# Mutating a nanobody against an HxlR-type helix-turn-helix protein

The target was an HTH hxlR-type domain-containing protein from Bacteroidota, and the sequence used may be just one domain of it. The site lay mainly on two helical stretches, one contributing hydrophobic side chains and asparagines next to a short loop, the other rich in charged residues.

Target sequence: MEHSENDTTMQECPGQLSLLMVRDIMQLLSGRWKMQIVVFLLNNGTTRFMDLQRGVSGISARVLSKDLQELEQSQLVLRKAKDPKLSIVDYELTSNGRDLEPVIKTMAAWGTNYFNK

Starting nanobody (VHH): EVQLLESGGGEVQPGGSLRLSCAASGFTVGNADMSWYRQAPGKQREWVSTILWTGSTYYAESVKGRFTISRDNAKNTLYLQMSSLRAEDTAVYYCAKMGVFIDDPSEADAVYWGQGTLVTVKP

Predicted structure:
């Protein structure tokens, strides 16, 4: 299948349109950490900033803040202010973010096979 | 927001059948690894069955051949068809969305749980 089965308006140039979509998603999830942030949230649900930083080993607070802001702007992560006066903030995936699960699993399966040859 | 809403529980005679449903929202059931668990009175919650996003299915030994896990992606619903029911199947049954990268479905952690539906197999 060279195109999305659910895209009834975008089926005229499947190979070219598919390449543009791959390019766009690679830019959306760019960098060392964003996929790891998404995986952590897939496995833990709604998470406070400090717990997320501890869970994504090696990430600095500055980079985590930047990457979360970019993921929020891409509508993959939702920032939930529990109490704005106390600066208590939770992060969770949106529905779009949770639907990255099969993408991530497919990449991991391919990589496992590739790197174990 | 992720929600899992079980239904279809009730009372049944030994040897009878029931189908449990779990309506999901906030994610696509077909993109996730989904499980059923159960908790009998006075016992720990135990794993019953898992369907992986690939469609592969796994069952606890106690239910193999009697229970069938399935899903309907158009309805975003997970099912558990139970047949040849026995008294030891009496429990609250829970639907669960699992984490990613499951190695052993029987040992994997659930991330989201439903509220449960009671199945009672009468004597």
């Amino acid at each position: 299948m060279e195109h999305s089965e659910n895209d009834t308006t975008m089926q005229e140039c499947p190979g070219q349109l598919s390449l543009l979509m791959v390019r766009d998603i690679m830019q959306l999830l760019s960098g060392r950490w964003k996929m790891q942030i998404v995986v952590f949230l897939l496995n833990n649900g709604t998470t406070r900033f400090m717990d997320l930083q501890r869970g994504v080993s090696g990430i600095s607070a500055r980079v985590l803040s930047k990457d979360l802001q970019e993921l929020e702007q891409s509508q993959l992560v939702l920032r939930k202010a529990k109490d704005p006066k106390l600066s208590i903030v939770d992060y969770e995936l949106t529905s779009n973010g949770r639907d990255l699960e099969p993408v991530i699993k497919t990449m991991a399966a391919w990589g496992t096979n590739y790197f174990n040859k | 927001e992720v929600q899992l809403l079980e239904s279809g529980g009730g009372e049944v005679q030994p040897g009878g059948s029931l189908r449990l449903s779990c309506a999901a929202s906030g994610f696509t059931v077909g993109n996730a690894d989904m499980s059923w668990y159960r908790q009998a009175p006075g016992k720990q919650r135990e794993w019953v069955s898992t369907i992986l996003w690939t469609g592969s299915t796994y069952y606890a030994e106690s239910v193999k051949g009697r229970f069938t896990i399935s899903r309907d992606n158009a309805k975003n619903t997970l099912y558990l068809q139970m047949s040849s029911l026995r008294a030891e199947d009496t429990a609250v049954y829970y639907c669960a969305k699992m984490g990613v990268f499951i190695d052993d479905p029987s040992e994997a952690d659930a991330v989201y749980w439903g509220q449960g539906t009671l199945v009672t197999v009468k004597p």

All structures and outcomes here came from a structural model, so they are plausible predictions that no experiment has checked. Numbering runs sequentially along each chain rather than by an antibody scheme, and every mutation was in the nanobody. Each trial was compared with the best design so far, called the working design.

## CDR1 and the hydrophobic side chains of CDR3

Trial 1 made Gly26Tyr and Phe27Leu in CDR1. Gly26 had formed a backbone hydrogen bond to target Arg98, and Phe27 had rested against the same arginine. The modelled interface improved, and this became the working design. Tyr26 kept the backbone bond, Leu27 only grazed target Ser95 and Arg98, and binder Phe101 lost contact with target Ile104. These contacts did not explain the gain, and neither mutation could take sole credit.

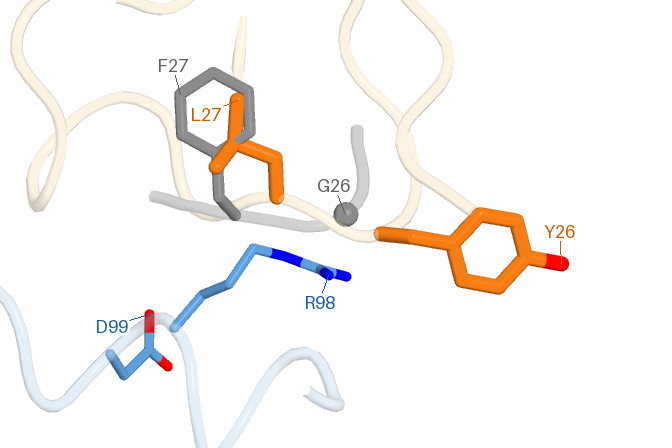
Gly26Tyr and Phe27Leu near target Arg98 and Asp99, with old side chains in gray, new ones in orange and target residues in blue. Dashes in these pictures mark polar contacts in a single prediction; the discussion ignores those that don't recur across predictions.

Trial 2 combined Val100Leu, Asp109Ser and Ala110Tyr in CDR3. Val100 had sat against target Leu42, Asn43, Glu101 and Lys105, with backbone hydrogen bonds to Asn43 and Lys105, while the other two positions had no steady contact. Predicted binding was reduced. Leu100 reached target Val39 but lost the bond to Lys105, and Ser109 and Tyr110 stayed off the target. The longer leucine may have displaced the backbone, though the other mutations could have altered the loop.

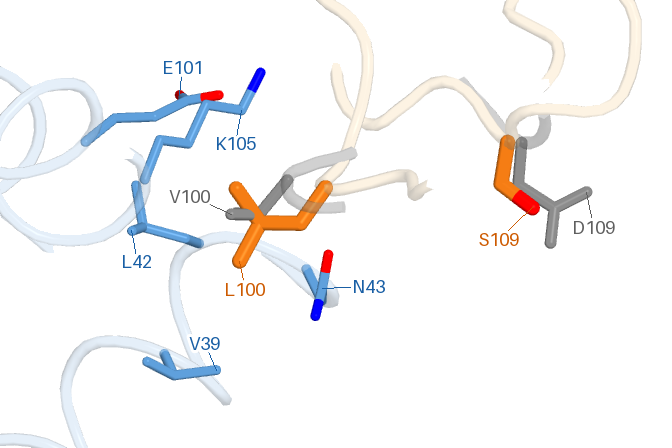
Val100Leu and Asp109Ser, with target Val39, Leu42, Asn43, Glu101 and Lys105.

In trial 3, Tyr26Gly and Leu27Phe restored the original pair beside target Arg98, and Val111Ile replaced a valine lying on target Asn43 and Asn44. The variant ranked far lower. Phe27 regained its packing on the arginine, while Ile111 kept only target Asn43. Undoing the earlier gain probably contributed, but the isoleucine's share could not be separated.

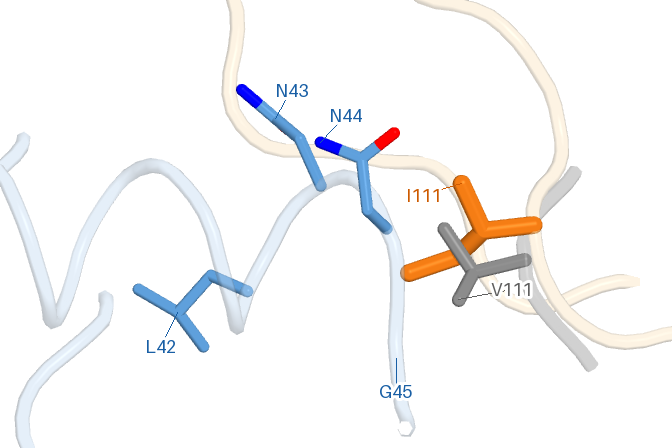
Val111Ile beside target Leu42, Asn43, Asn44 and Gly45.

Trial 4 paired Ala32Ile, at a position that brushed target Glu101, with Val100Trp, at the valine bridging both helical stretches. The calculation strongly disfavored it. Ile32 still made only slight contact, and binder Lys97 gained a hydrogen bond to the backbone of target Leu42. Trp100 reached target Val39, Ile104 and Ala108 but gave up Leu42, Glu101 and the backbone bond to Lys105. Binder Phe101 lost target Lys105 and Ala108, suggesting that the large indole crowded out its neighbour.

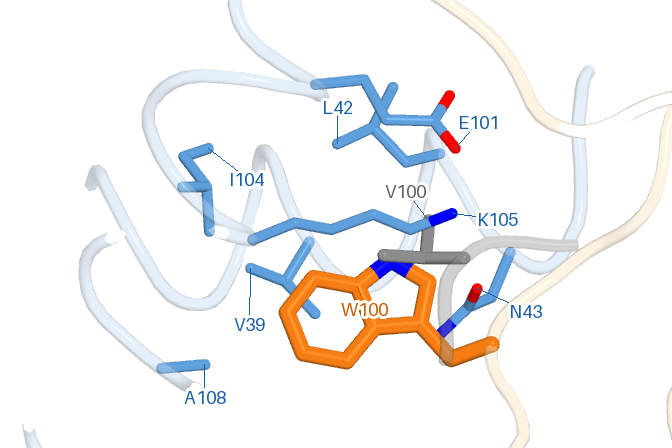
Val100Trp among target Val39, Leu42, Asn43, Glu101, Ile104, Lys105 and Ala108.

## Around target Glu101 and Arg98

Trial 5 tested Lys97Gln alone, at a CDR3 lysine that had formed a salt bridge with target Glu101. Predicted binding was sharply reduced, and the model could no longer place the nanobody with confidence. Glutamine can donate hydrogen bonds but is shorter and uncharged, so the charge pair was probably an important anchor.

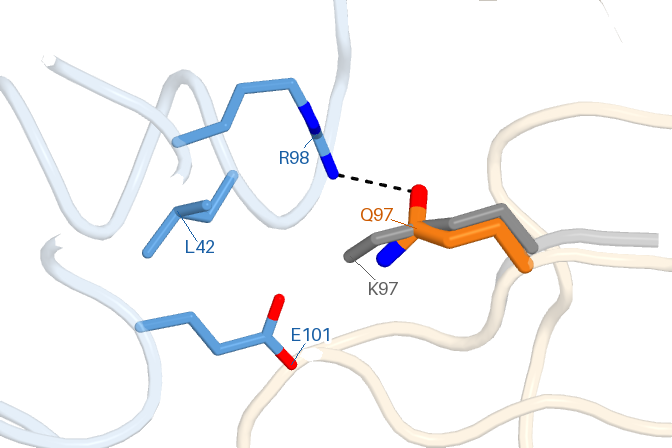
Lys97Gln with target Leu42, Arg98 and Glu101.

Ala32His and Gly99Glu came together in trial 6. Both old residues had lightly touched target Glu101, and the glycine also skimmed target Asn43 and Lys105. This variant ranked far below the working design, with no reliable binding geometry. A new carboxylate near the target's glutamate could have been repelled, and either larger side chain might have lacked room.

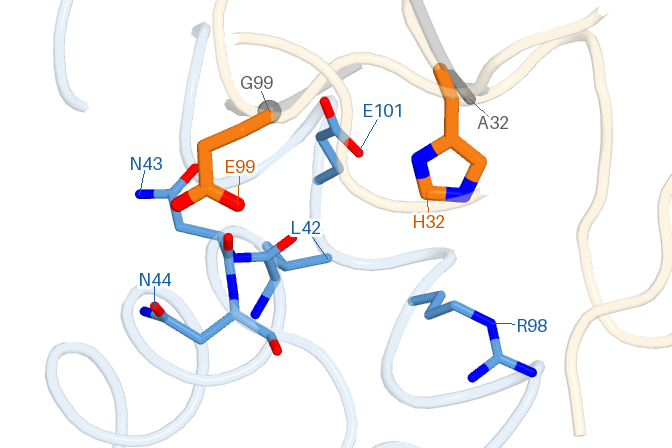
Gly99Glu and Ala32His, overlaid on the earlier design's pose, with target Leu42, Asn43, Asn44, Arg98 and Glu101.

Trial 7 made Tyr26His, where the tyrosine had a backbone hydrogen bond to target Arg98. Predicted binding was essentially unchanged, and Tyr26 stayed. His26 made the same bond, as one would expect of a contact that does not use the side chain.

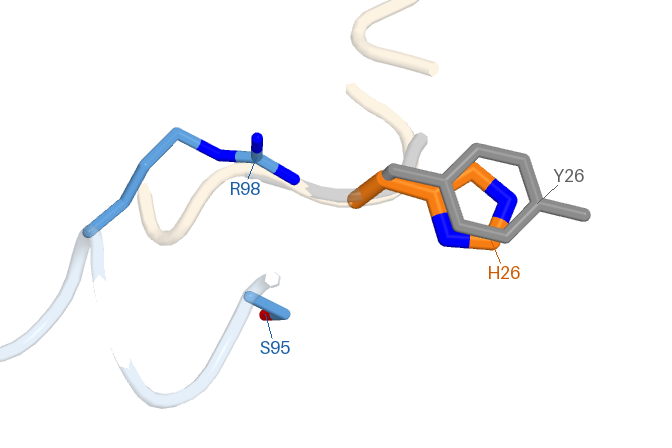
Tyr26His next to target Ser95 and Arg98.

## CDR3, CDR2 and the edges of the site

Trial 8 introduced Ala32Gly, Gly99Pro and Tyr112Phe. All three old residues had made only glancing contacts: Ala32 with target Glu101, Gly99 with target Asn43, Glu101 and Lys105, and Tyr112 with target Gly45, Thr46 and Arg98. The calculation favored the combination, and all three mutations were carried forward.

Phe112 now lay against target Gly45, and binder Trp53 added contact with target Thr106, while Gly32 and Pro99 remained peripheral. Binder Asp33 was no longer close to the like charge of target Glu101. In exchange, binder Thr28 lost a hydrogen bond to target Asp99, and binder Phe101 left target Lys105. Closer packing, less repulsion and a proline-stiffened CDR3 were all plausible reasons, but no single mutation was isolated.

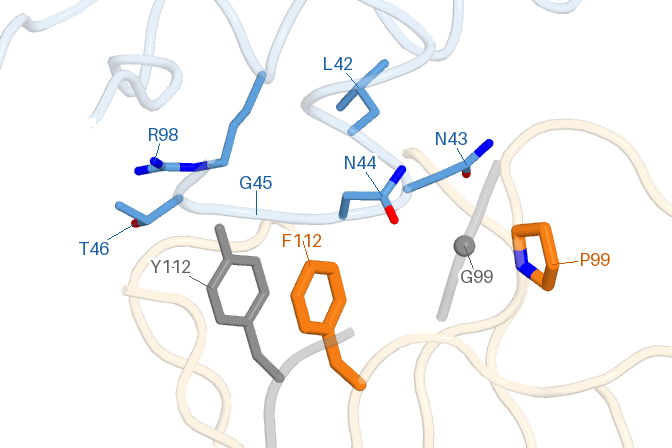
Tyr112Phe and Gly99Pro with target Leu42 through Thr46 and Arg98.

Trial 9 made Gly32Ala, Val100Leu and Ala110Asp. Gly32 had grazed target Glu101 and Lys105, Val100 still held its central contacts, and Ala110 had no lasting partner. The modelled interface deteriorated badly, leaving the nanobody's placement uncertain. Leu100 had now appeared in two lower-ranked variants, consistent with limited room there. It had still docked in trial 2, however, so the accompanying mutations or the changed background probably mattered too.

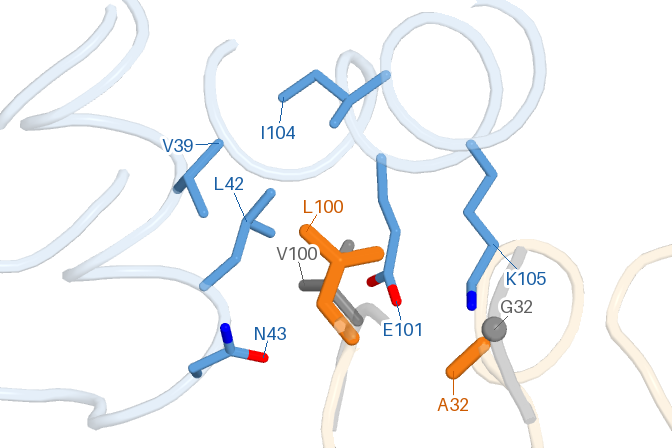
Val100Leu and Gly32Ala with target Val39, Leu42, Asn43, Glu101, Ile104 and Lys105.

In trial 10 the mutations were Trp53Glu and Val111Thr. The CDR2 tryptophan had covered target Pro102, Lys105 and Thr106, and the valine had leaned on target Asn43. Predicted binding was greatly reduced, and no dependable complex emerged. Glutamate might in principle pair with the target's lysine, but it cannot supply the broad, flat surface of an indole. That loss was a likely cause, although the more polar threonine may have added to it.

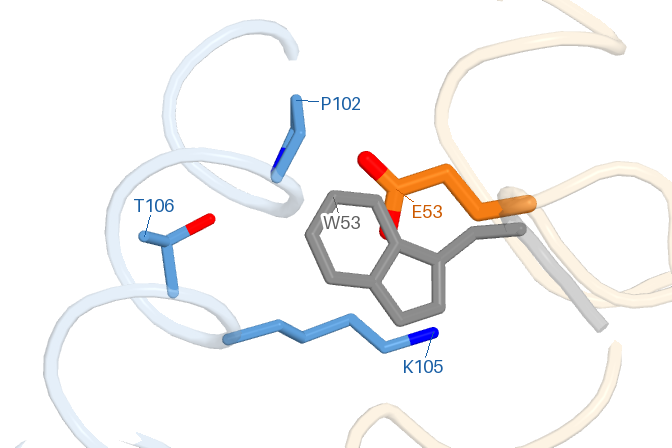
Trp53Glu facing target Pro102, Lys105 and Thr106.

Trial 11 changed only the ring resting on target Gly45, through Phe112Pro. The design ranked far lower and could not be docked convincingly. Proline removes both the aromatic surface and a backbone NH, and it restricts backbone angles, so it may have distorted the base of CDR3 as well as costing a contact.

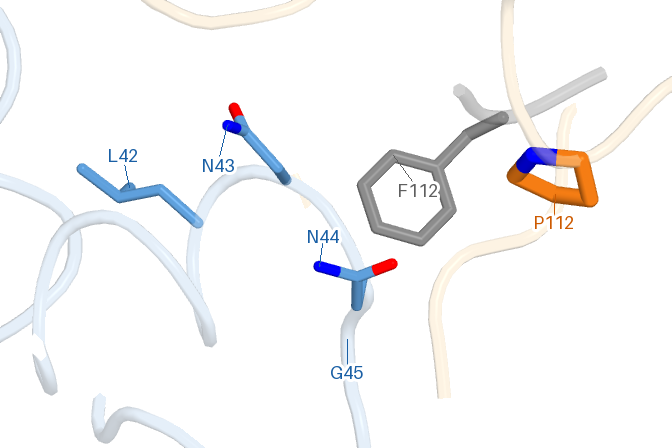
Phe112Pro beside target Leu42, Asn43, Asn44 and Gly45.

## CDR1 and target Asp99

Trial 12 made Leu27Lys, at a leucine that only brushed target Arg98. Predicted binding was improved, and Lys27 joined the working design. It lay along target Asp99 and formed a salt bridge with it, so the likely benefit was a charge pair at a previously underused position. Contacts also shifted farther away: binder Glu1 gained a hydrogen bond to the backbone of target Thr46, and binder Phe112 gained packing on target Asn43 as binder Val100 lost it.

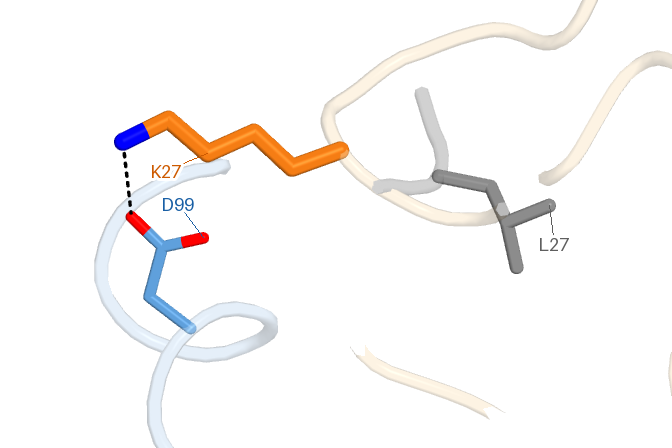
Leu27Lys and target Asp99, with the old binder superimposed on the new pose.

Trial 13 combined Tyr26Gly, Lys27Phe and Val100Ala. By now Tyr26 rested on target Ser95 and Arg98, Lys27 paired with target Asp99, and Val100 sat against target Val39, Leu42, Glu101 and Lys105. The result was heavily disfavored by the calculation.

Gly26 and Phe27 resumed their original contacts with target Arg98, but the salt bridge vanished, along with hydrogen bonds from binder Asn31 to target Asp99 and from binder Glu1 to target Thr46. Ala100 kept its backbone bonds but no longer packed against target Val39 or Lys105. New packing by binder Val2 and Pro99 apparently could not offset these combined losses.

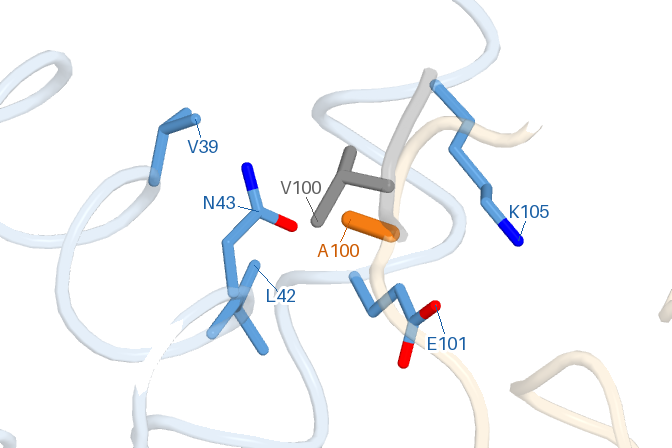
Val100Ala with target Val39, Leu42, Asn43, Glu101 and Lys105.

## CDR3 along target Val39 to Gly45

Trial 14 tried Val100Lys alone, at the valine nestled among target Val39, Leu42, Glu101 and Lys105. The modelled interface deteriorated severely, and no trustworthy pose remained. Although a target glutamate was nearby, the lysine probably had to fit a long, charged chain into a snug, partly hydrophobic space beside another lysine.

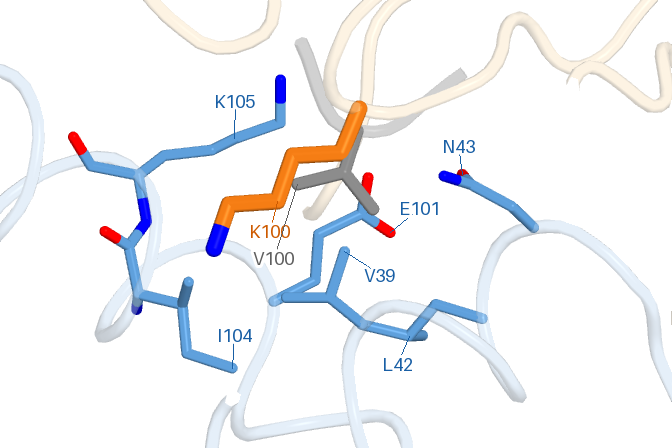
Val100Lys, placed on the earlier design's pose, among target Val39, Leu42, Asn43, Glu101, Ile104 and Lys105.

Gly32Gln, Val111Phe and Phe112Tyr made up trial 15. Gly32 had skimmed target Glu101 and Lys105, Val111 had touched target Asn43, and Phe112 had covered target Asn43, Asn44 and Gly45. The variant ranked much lower, with its orientation unresolved. Tyr112 had been compatible with docking in earlier designs, so added bulk at binder position 32 or 111 was the more likely cause, though unproven.

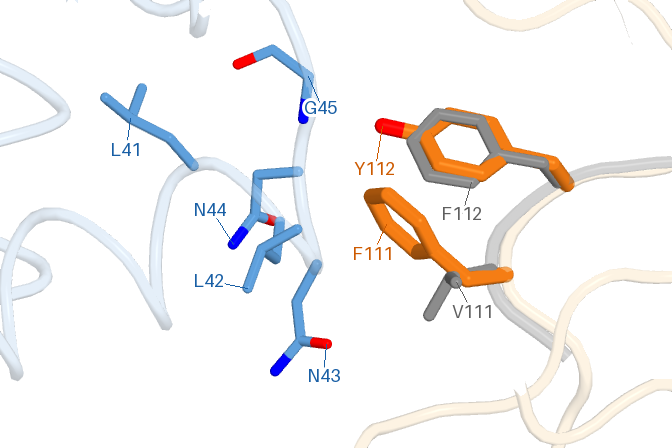
Val111Phe and Phe112Tyr, overlaid on the earlier design's pose, with target Leu41 through Gly45.

Trial 16 made Val100Tyr, Phe101Met and Phe112Leu. Val100 had occupied the centre of the site, Phe101 had lain on target Val39, Ile104 and Ala108, and Phe112 on target Asn43 through Gly45. Predicted binding fell steeply, and the model settled on no clear arrangement. Enlarging the valine while replacing two rings with flexible chains probably disturbed several fitted surfaces at once.

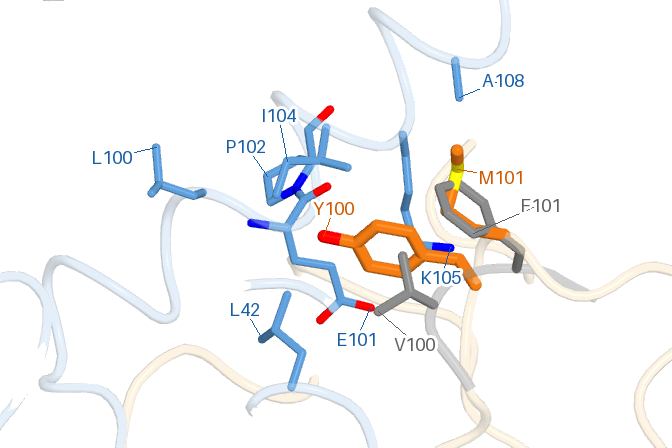
Val100Tyr and Phe101Met, set on the earlier design's pose, near target Leu42, Glu101, Ile104, Lys105 and Ala108.

Trial 17 made Phe101Tyr, adding a hydroxyl to the ring that contacted target Val39, Ile104 and Ala108. It ranked lower than the working design. Tyr101 formed a hydrogen bond to target Thr112 but lost the phenylalanine's packing, and binder Val100 lost target Val39. One polar bond apparently did not repay the hydrophobic contact given up.

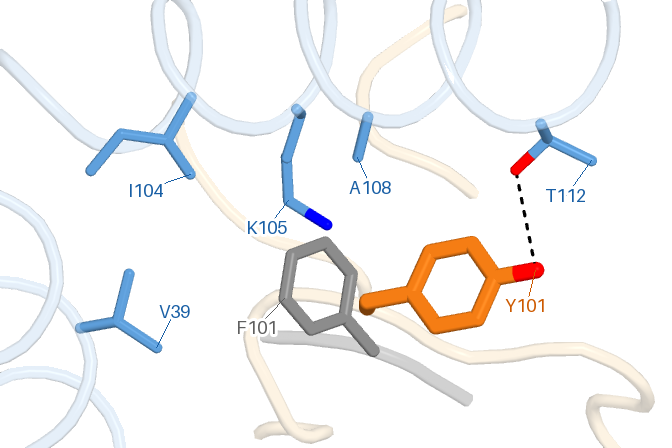
Phe101Tyr with target Val39, Ile104, Lys105, Ala108 and Thr112.

## The interface as a whole

The best design was the one from trial 12, carrying Gly26Tyr, Phe27Lys, Ala32Gly, Gly99Pro and Tyr112Phe relative to the start. It ranked far higher than the starting nanobody, and its interface was predicted with confidence.

Final sequence: EVQLLESGGGEVQPGGSLRLSCAASYKTVGNGDMSWYRQAPGKQREWVSTILWTGSTYYAESVKGRFTISRDNAKNTLYLQMSSLRAEDTAVYYCAKMPVFIDDPSEADAVFWGQGTLVTVKP

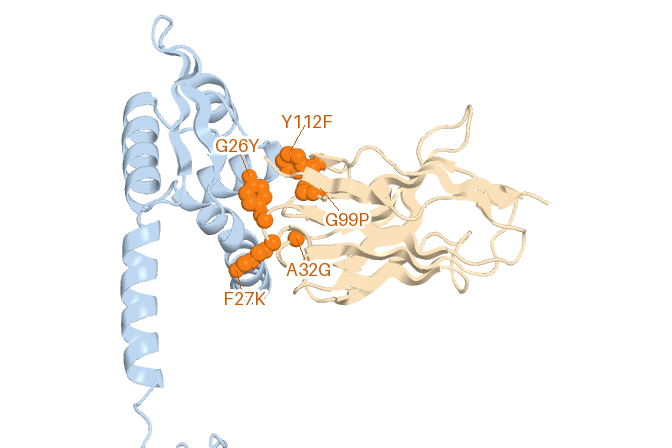
The whole final complex, with the target in pale blue, the binder in pale orange and side chains that differ from the start as orange spheres.

The predictions favored a compact hydrophobic centre flanked by complementary charges. At the centre, binder Val100 fitted between the two helical stretches and made backbone hydrogen bonds to target Asn43 and Lys105, while binder Phe101 covered target Val39, Ile104 and Ala108. Binder Lys97 paired with target Glu101 and binder Lys27 with target Asp99, and single mutations supported both lysines. Binder Asp33 paired with target Lys105 but was never varied.

At the edges, the favored design used aromatic side chains: Trp53 over target Pro102, Lys105 and Thr106, Phe112 over target Asn43 through Gly45, and Tyr26 beside target Arg98, where histidine had done about as well in an earlier background. It also kept compact residues at binder positions 32, 99 and 111, although that evidence came only from combined mutations.

The clearest changes to avoid in the binder, by these predictions, were glutamine at 97, lysine at 100, tyrosine at 101 and proline at 112. Every variant that replaced Val100, enlarged position 32 or altered Val111 also ranked lower, usually with other mutations present. The calculation favored keeping the hydrophobic centre intact and meeting the target's acidic residues with lysines placed outside it.